# Editing a minibinder against a Bacillales polyketide cyclase / dehydrase

The target is a Bacillales protein annotated as polyketide cyclase / dehydrase and lipid transport, or possibly one domain of it.

Target sequence: MLTWHKEITIPAPIETIWNLFDLDHIQRIMPNIVEHKPLEIKEGVVGSTYQQTYKEGKRTQTYIVTDIEYENTTHKKHNKIEFTLAKLFKIQAGFTLIKVDEHTTRFIYTGQNEGVSLMGRIFAKLGSQKQNEKVVNDFVELVRTEALKDATKVV

Starting binder: DDDDDEDEVADFVAALADGSASSEEYRLVRMAIRYARHSDFTPRERRAIALLRTLYYSLVSSQ

The two are predicted to dock like this:
């Protein structure tokens, strides 16, 4: 099982960063997602489902994403999702935003990737912690970059 | 059991054949075949890799 935990401080308001994870903006920080469609939305958010399609070159994968944790307050925001990729891996990924001040936010990105089938467990033993760290770092940096773009537009 | 394992491997290779697999899945297949004698694999896993190798090479030789 691969796990990650990455924390950075972003010089952007908490609401600016939170907005990047909205349906209208998610492709800015996840550009390979070509479809992210609500299926069942629950009032408390937890248990809500979405059909998501990921494209890499000419290949696509479609899976169901479920919200499993959610919090949205003025000082702390959190969302954790779960999905199974190609019947091989169960992925849980989540982020937390903690307001430092009106212009600064802590962004915490955590998750895990677990092999859930015989083939998935075989492939997990071949997994690279170094490659996973690169994927995580690239995502976190893209969030920072997109947040900074929006934060600088206010002035 | 072994029959379920064989079905799982065959189903995965079928997904490769129909083009629904990601580039990462193809890379992982090639790595599993290349490192099949890796000491961390269990006997069950090694049997699955051996079948994977057979089916995968049959697939790529037919293309």
């Amino acid at each position: 099982m691969l796990t990650w935990h990455k924390e950075i401080t972003i010089p952007a308001p908490i609401e600016t960063i939170w907005n990047l994870f909205d349906l209208d903006h998610i492709q800015r920080i996840m550009p390979n997602i070509v479809e992210h469609k609500p299926l069942e939305i629950k009032e408390g958010v937890v248990g809500s489902t979405y059909q998501q399609t990921y494209k890499e070159g000419k290949r696509t994968q479609t899976y169901i994403v479920t919200d499993i944790e959610y919090e949205n307050t003025t000082h702390k925001k959190h969302n954790k999702i779960e999905f199974t990729l190609a019947k091989l891996f169960k992925i849980q990924a989540g982020f937390t935003l903690i307001k430092v001040d009106e212009h600064t936010t802590r962004f915490i990105y955590t998750g895990q990737n677990e092999g859930v089938s015989l083939m998935g467990r075989i492939f997990a033993k071949l997994g690279s912690q170094k490659q996973n760290e690169k994927v995580v770092n690239d995502f976190v940096e893209l969030v920072r970059t997109e947040a900074l773009k929006d934060a600088t537009k206010v002035v | 059991d072994d029959d379920d394992d064989e079905d799982e491997v065959a189903d995965f290779v079928a997904a490769l054949a129909d083009g629904s697999a990601s580039s990462e899945e193809y890379r992982l297949v090639r790595m599993a075949i290349r490192y099949a004698r890796h000491s961390d694999f269990t006997p069950r896993e090694r049997r699955a890799i051996a079948l994977l190798r057979t089916l995968y090479y049959s697939l790529v030789s037919s293309q």

Every structure here is predicted, and every verdict on binding is computed from those structures rather than measured.

## The binder's helices and the target's S117 to K125

In the binder's first helix, E8 hydrogen-bonds to the target's S117 and the backbone of L118 and M119, while F12 rests against the target's F123. Can you tell whether E8->V with F12->M improves predicted affinity?

No, predicted affinity drops. Binder M12 still meets target F123, as V29 now does, but V8 only touches target M119. Valine's side chain cannot hydrogen-bond, which may explain the loss. The starting design remains the template, the best so far and the basis of the next trial.

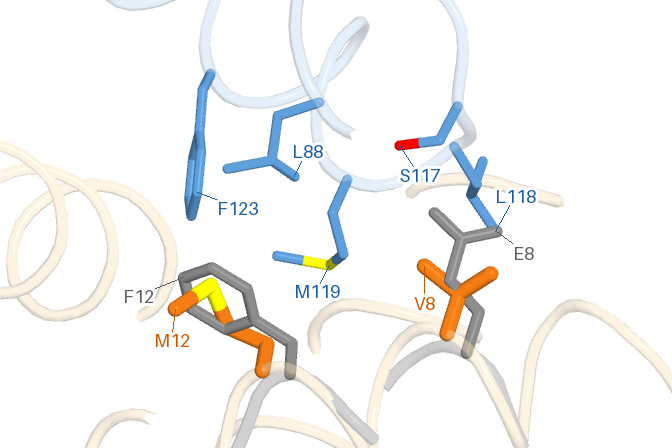
E8->V and F12->M near target L88, S117, L118, M119 and F123, with old side chains gray, new ones orange and target residues blue. In every panel, a dashed line is a polar contact in that particular model; the description keeps to bonds found in a majority of the models.

Binder F12 leans on target F123, and binder E45 lies against target I122 and forms a salt bridge with K125. Are F12->Q and E45->L worth making?

Probably not; binding is predicted to fall sharply, and the template stays. The model cannot place this variant reliably. A polar amide on a greasy patch and a lost salt bridge are both plausible causes.

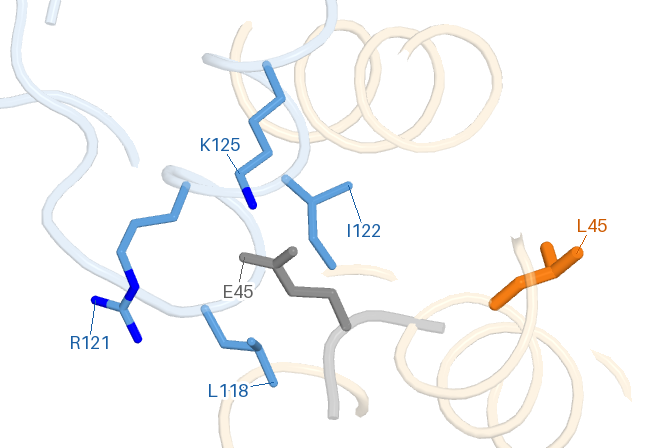
E45->L overlaid on the template's pose, with target L118, R121, I122 and K125.

Binder E8 bonds to the target's S117 to M119 stretch, while binder Y26 has no steady partner. If we introduce E8->Q and Y26->H, should we expect improvement?

No, expect no meaningful change, so the template stands. Binder Q8 retains a hydrogen bond to the backbone of target L118, H26 grazes target R59, and V29 settles against target F123. Hydrogen bonding may matter more than charge at position 8.

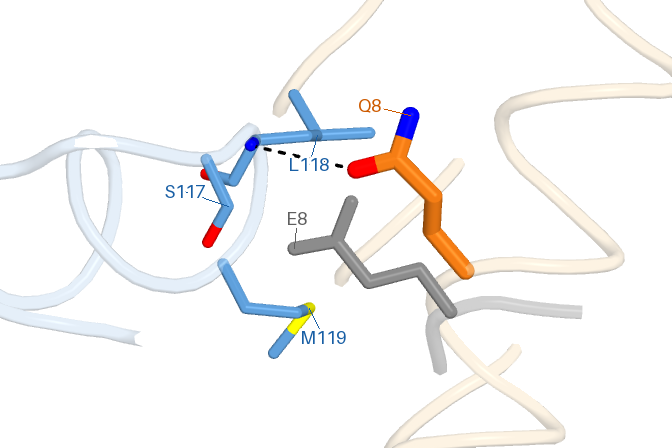
E8->Q beside target S117, L118 and M119.

## Around the target's L118, M119 and F123

Binder D5 touches target L118, and L52, in the binder's third helix, touches target M119. Could D5->E and L52->I boost predicted binding?

No, they likely reduce it, and neither is kept. The pose becomes uncertain. Both edits look mild, but glutamate is longer than aspartate and isoleucine branches closer to the backbone than leucine, so either could disturb a close fit.

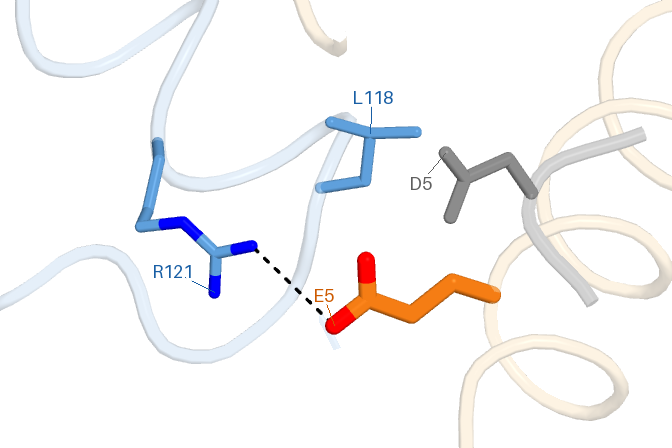
D5->E beside target L118 and R121.

Binder L28 sits against target F123, and binder A48 against target L118. Is the design improved by L28->R and A48->V?

It appears not; predicted binding worsens, and the template holds. No dependable arrangement emerges. Arginine would bring a charge to a hydrophobic contact, and valine may need more room than alanine's place offers.

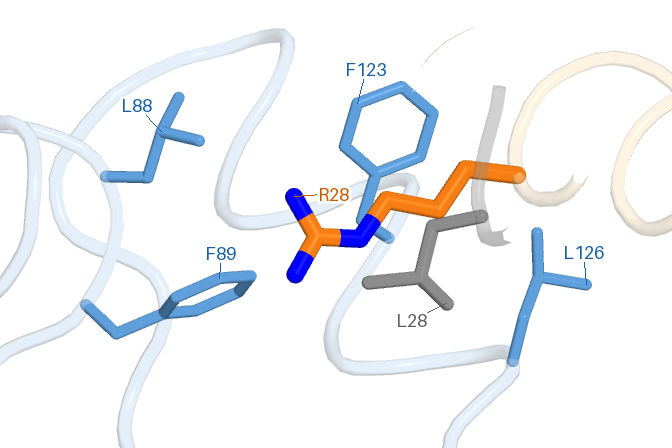
L28->R among target L88, F89, F123 and L126.

Binder Y35 only brushes target L126, while binder L52 contacts target M119. Would you say Y35->F with L52->T raises predicted affinity?

No, predicted affinity falls, so both edits are dropped. The model is unsure how this variant docks. Threonine is shorter and more polar than leucine and may cover the target's methionine poorly, though losing the tyrosine hydroxyl could also contribute.

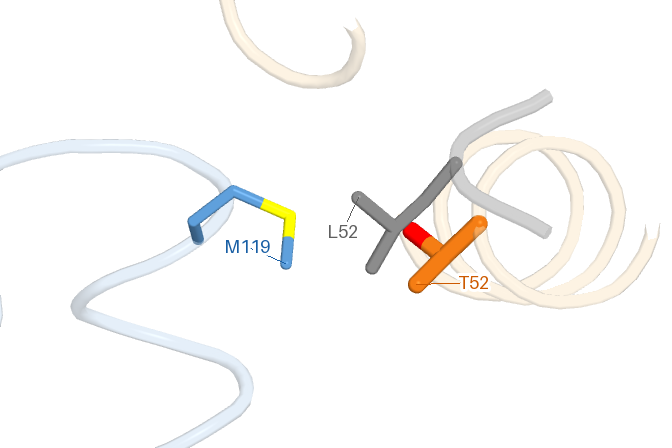
L52->T beside target M119.

In a binder loop, D40 hydrogen-bonds through its backbone to target K125, while binder L52 again has target M119 as its partner. Is it worth trying D40->E and L52->E?

Probably not; a large loss of binding is predicted, and the template is unchanged. No trustworthy pose remains. Glutamate can supply the same backbone bond as aspartate, so suspicion falls more on the charge placed against the target's methionine.

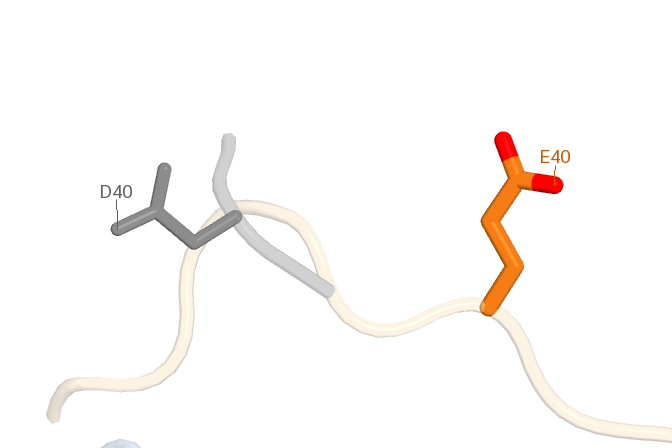
D40->E overlaid on the template's pose, with no target residue close enough to be drawn.

Binder D5 rests on target L118, and binder V29 just reaches target F123. Should we expect a better binder from D5->I and V29->Y?

No, expect a steep decline; we keep the template. Hydrophobic side chains might seem to suit these partners, yet the docking becomes unreliable. Tyrosine may be too bulky here, or the aspartate may have a role that its contact does not reveal.

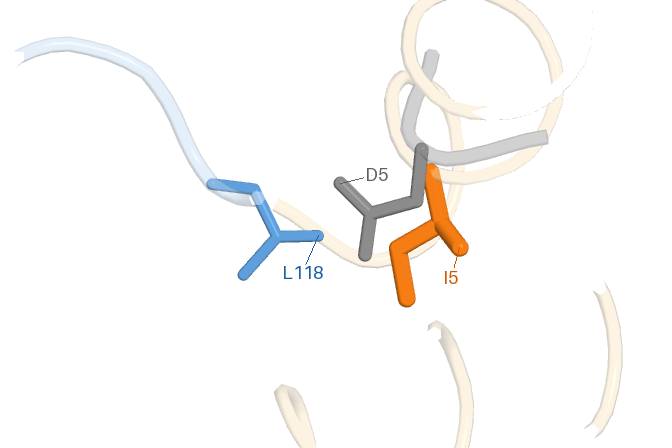
D5->I beside target L118.

## The edges of the interface

Binder E8 accepts hydrogen bonds from the target's S117 to M119 stretch, and binder S22 lightly touches target R59. Could E8->R and S22->R strengthen predicted binding?

No, they likely weaken it greatly, and are discarded. The model finds no convincing placement. An arginine side chain cannot accept bonds from backbone NH groups as glutamate or glutamine can, and binder R22 might also be repelled by target R59.

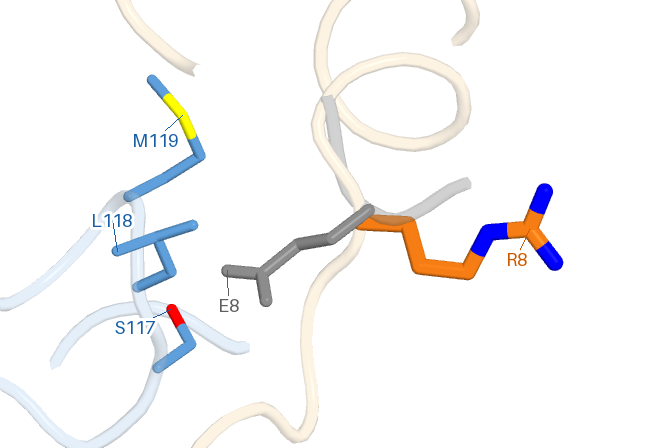
E8->R overlaid on the template's pose, with target S117, L118 and M119.

Binder E8 meets target S117, L118 and M119, whereas binder E24 has no lasting contact. Is the design improved by E8->W and E24->R?

It appears not; predicted binding worsens, leaving the template in place. The pose is too uncertain to read. Like valine and arginine, tryptophan lacks a side-chain acceptor for position 8, although E24->R may share the responsibility.

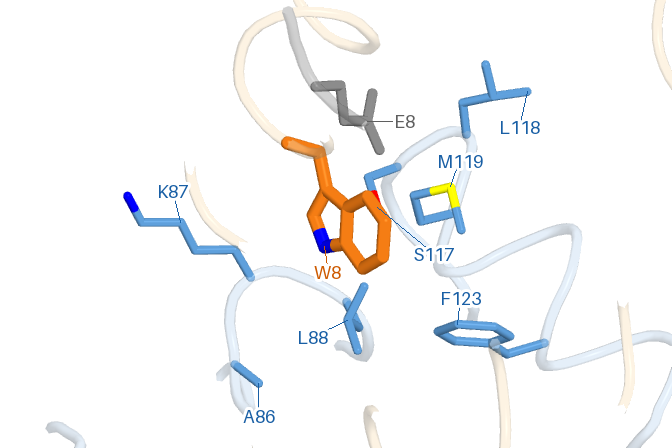
E8->W overlaid on the template's pose, near target A86, L88, S117, L118, M119 and F123.

Binder D5 lies against target L118, with binder V29 at the fringe of target F123. Do D5->V and V29->M improve predicted affinity?

No, predicted affinity drops, and the template stays. Again the binder has no assured position. Every variant replacing D5 has lost ground, but each carries a second edit, and the contacts do not explain the pattern.

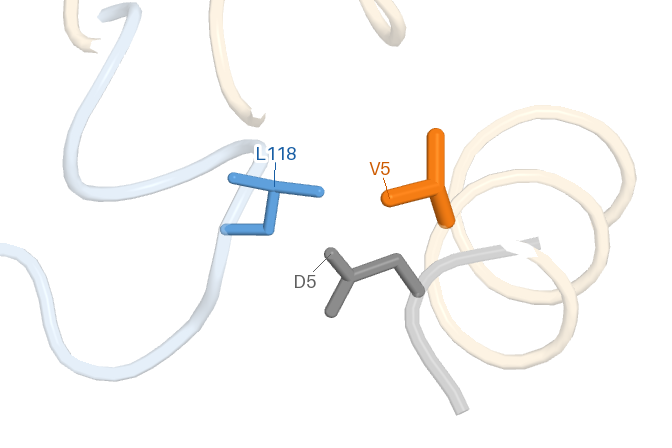
D5->V beside target L118.

Binder A15 has no steady contact, and binder E25 skims target A86 and L88. Are A15->F and E25->I worthwhile?

Probably, yes. A gain in binding is predicted, and this variant becomes the template. Binder F15 covers target A86 and I25 meets target L88. Elsewhere, binder S22 hydrogen-bonds to target Q61, the backbone of S23 bonds to target E56, and V29 closes on target F123. The pair seems to extend the hydrophobic interface, though neither edit can be credited alone.

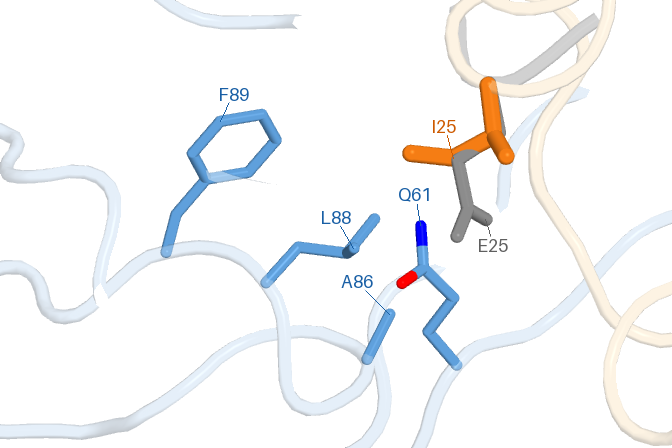
E25->I among target Q61, A86, L88 and F89.

## The hydrophobic center and the flanking loops

In this template, binder V29 contacts target F123, and binder A48 contacts target L118. If we introduce V29->W and A48->W, should we expect a gain?

No, expect a severe decline, so neither goes forward. The model cannot settle on a complex. Both small residues already reach the target, and tryptophans probably hold the surfaces apart.

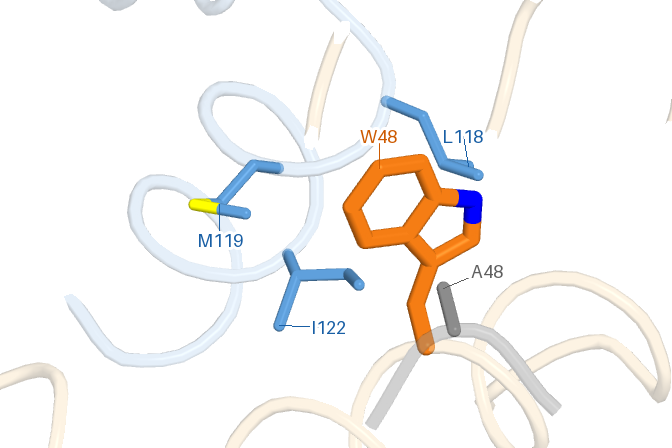
A48->W beside target L118, M119 and I122.

Binder F12 now nestles among target L88, M119 and F123, and the backbone of binder D40 bonds to target K125. Could F12->M and D40->W boost predicted binding?

No, binding likely stays level, and the template is retained. Binder M12 keeps phenylalanine's partners. Binder W40 preserves the backbone bond and, along with L28, touches target L126, without a net benefit. Methionine seems an adequate hydrophobic substitute, which points toward E8->V as the trouble in the first trial, although the template differs.

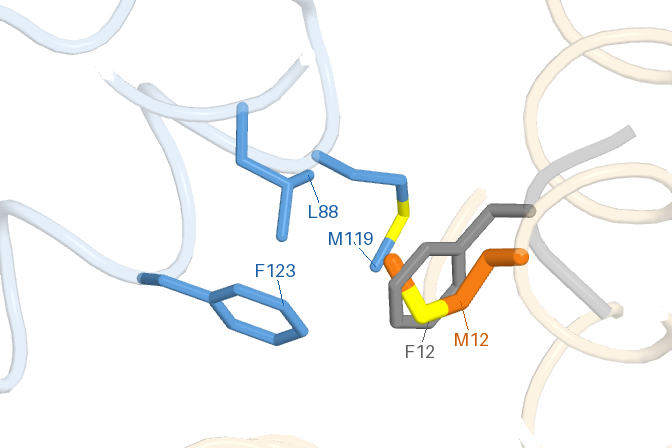
F12->M among target L88, M119 and F123.

Binder S20, in a loop, makes only glancing contact with target R59, T60 and Q61, while binder D40 has its backbone bond to target K125. Is the design improved by S20->Q and D40->K?

It appears so; predicted binding improves, and both edits enter the template. Binder Q20 hydrogen-bonds to the side chain and backbone of target T60. Binder K40 keeps the old bond and also bonds to the backbone of target K125. Longer polar side chains apparently reach groups the shorter ones miss, though their separate contributions are unknown.

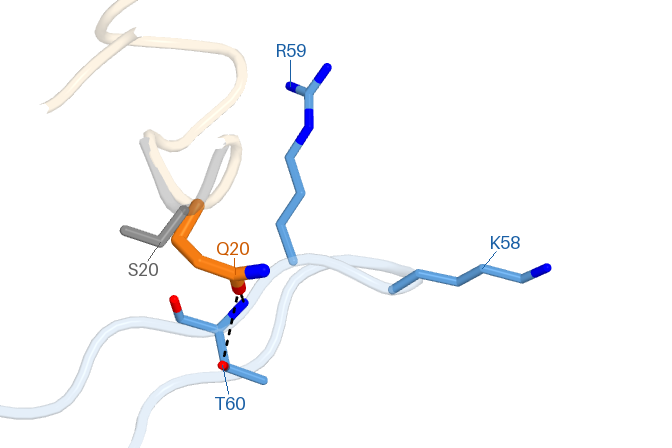
S20->Q beside target K58, R59 and T60.

Binder A32 fits against target F123, and binder E45 touches target I122 while pairing with K125. Can you tell whether A32->E and E45->K raise predicted affinity?

No, predicted affinity plunges, and the template stands. No credible pose is found. Binder E32 would press a charge against an aromatic ring, and K45 would turn the attraction to target K125 into repulsion. Either could account for the result.

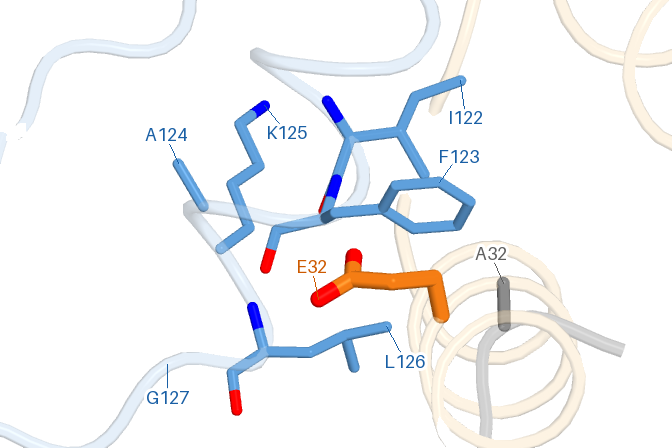
A32->E overlaid on the template's pose, with target I122, F123, K125 and L126.

Binder Q20 hydrogen-bonds to target T60, and binder M31 leans on target L126. Is there anything to gain from Q20->N and M31->I?

Not for binding; no change is expected, so the template remains. Binder N20 still bonds to the backbone of target T60 and rests against that residue, while I31 takes over the contact with target L126. Each replacement seems to preserve the chemistry that matters.

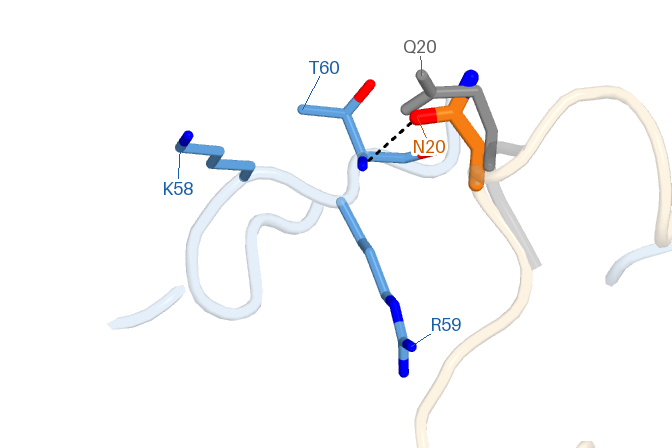
Q20->N beside target K58, R59 and T60.

Binder D1 has no steady contact with the target, and binder V29 lies against target F123. Should we expect improvement from D1->S and V29->T?

Yes, improvement is expected, and this variant becomes the template. Binder S1 still has no partner, and T29 only grazes target F123, so the contacts do not explain the gain. Threonine does stay close to valine in size, unlike the larger residues tried there.

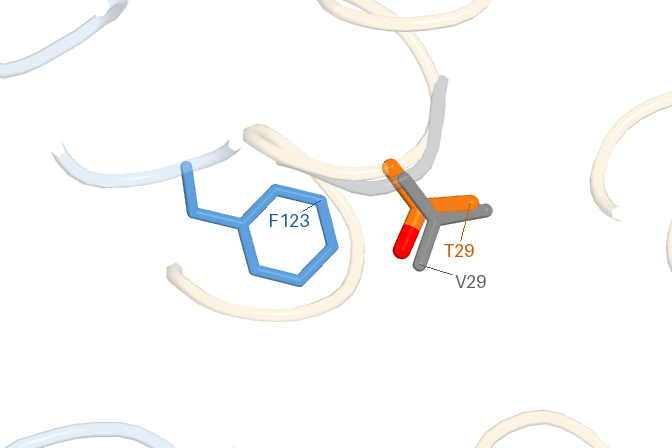
V29->T beside target F123.

## The whole interface

This template is the best design of the run, with a confidently modelled interface and far better predicted binding than the start. It carries D1->S, A15->F, S20->Q, E25->I, V29->T and D40->K.

Final binder: SDDDDEDEVADFVAFLADGQASSEIYRLTRMAIRYARHSKFTPRERRAIALLRTLYYSLVSSQ

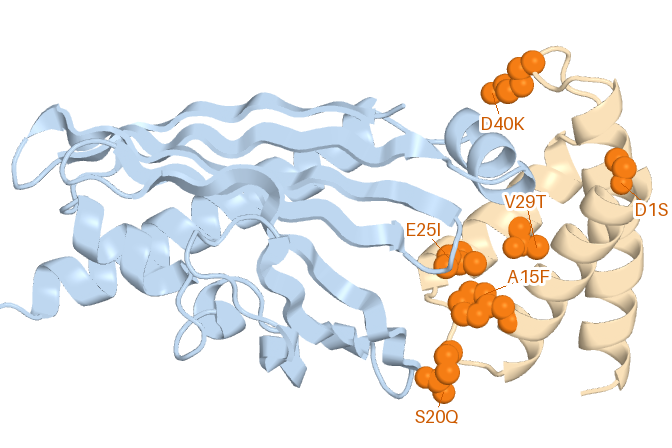
The final complex, with the target pale blue, the binder pale orange and side chains that differ from the start as orange spheres.

The predictions favor a hydrophobic face against the target's helical L118, M119, I122, F123 and L126. The binder supplies it through F12, L28, M31, F41, I49 and L52, with small alanines at 32 and 48. Methionine appears acceptable at 12, and isoleucine at 31. Binder F15 and I25 extend that face over target A86 and L88.

Around it, the predictions favor well-placed polar groups: glutamate or glutamine at binder position 8 for the target backbone at L118, an amide at 20 for target T60, and E45 and K40 for target K125. Binder S23 bonds to target E56, and D5 seems best left beside target L118.

Because the edits come in pairs, the cautions are inferences. The predictions discourage charged or polar replacements at binder positions 12, 28, 32 and 52, larger side chains at 29 and 48, and giving up either the hydrogen-bond acceptor at 8 or the negative charge at 45.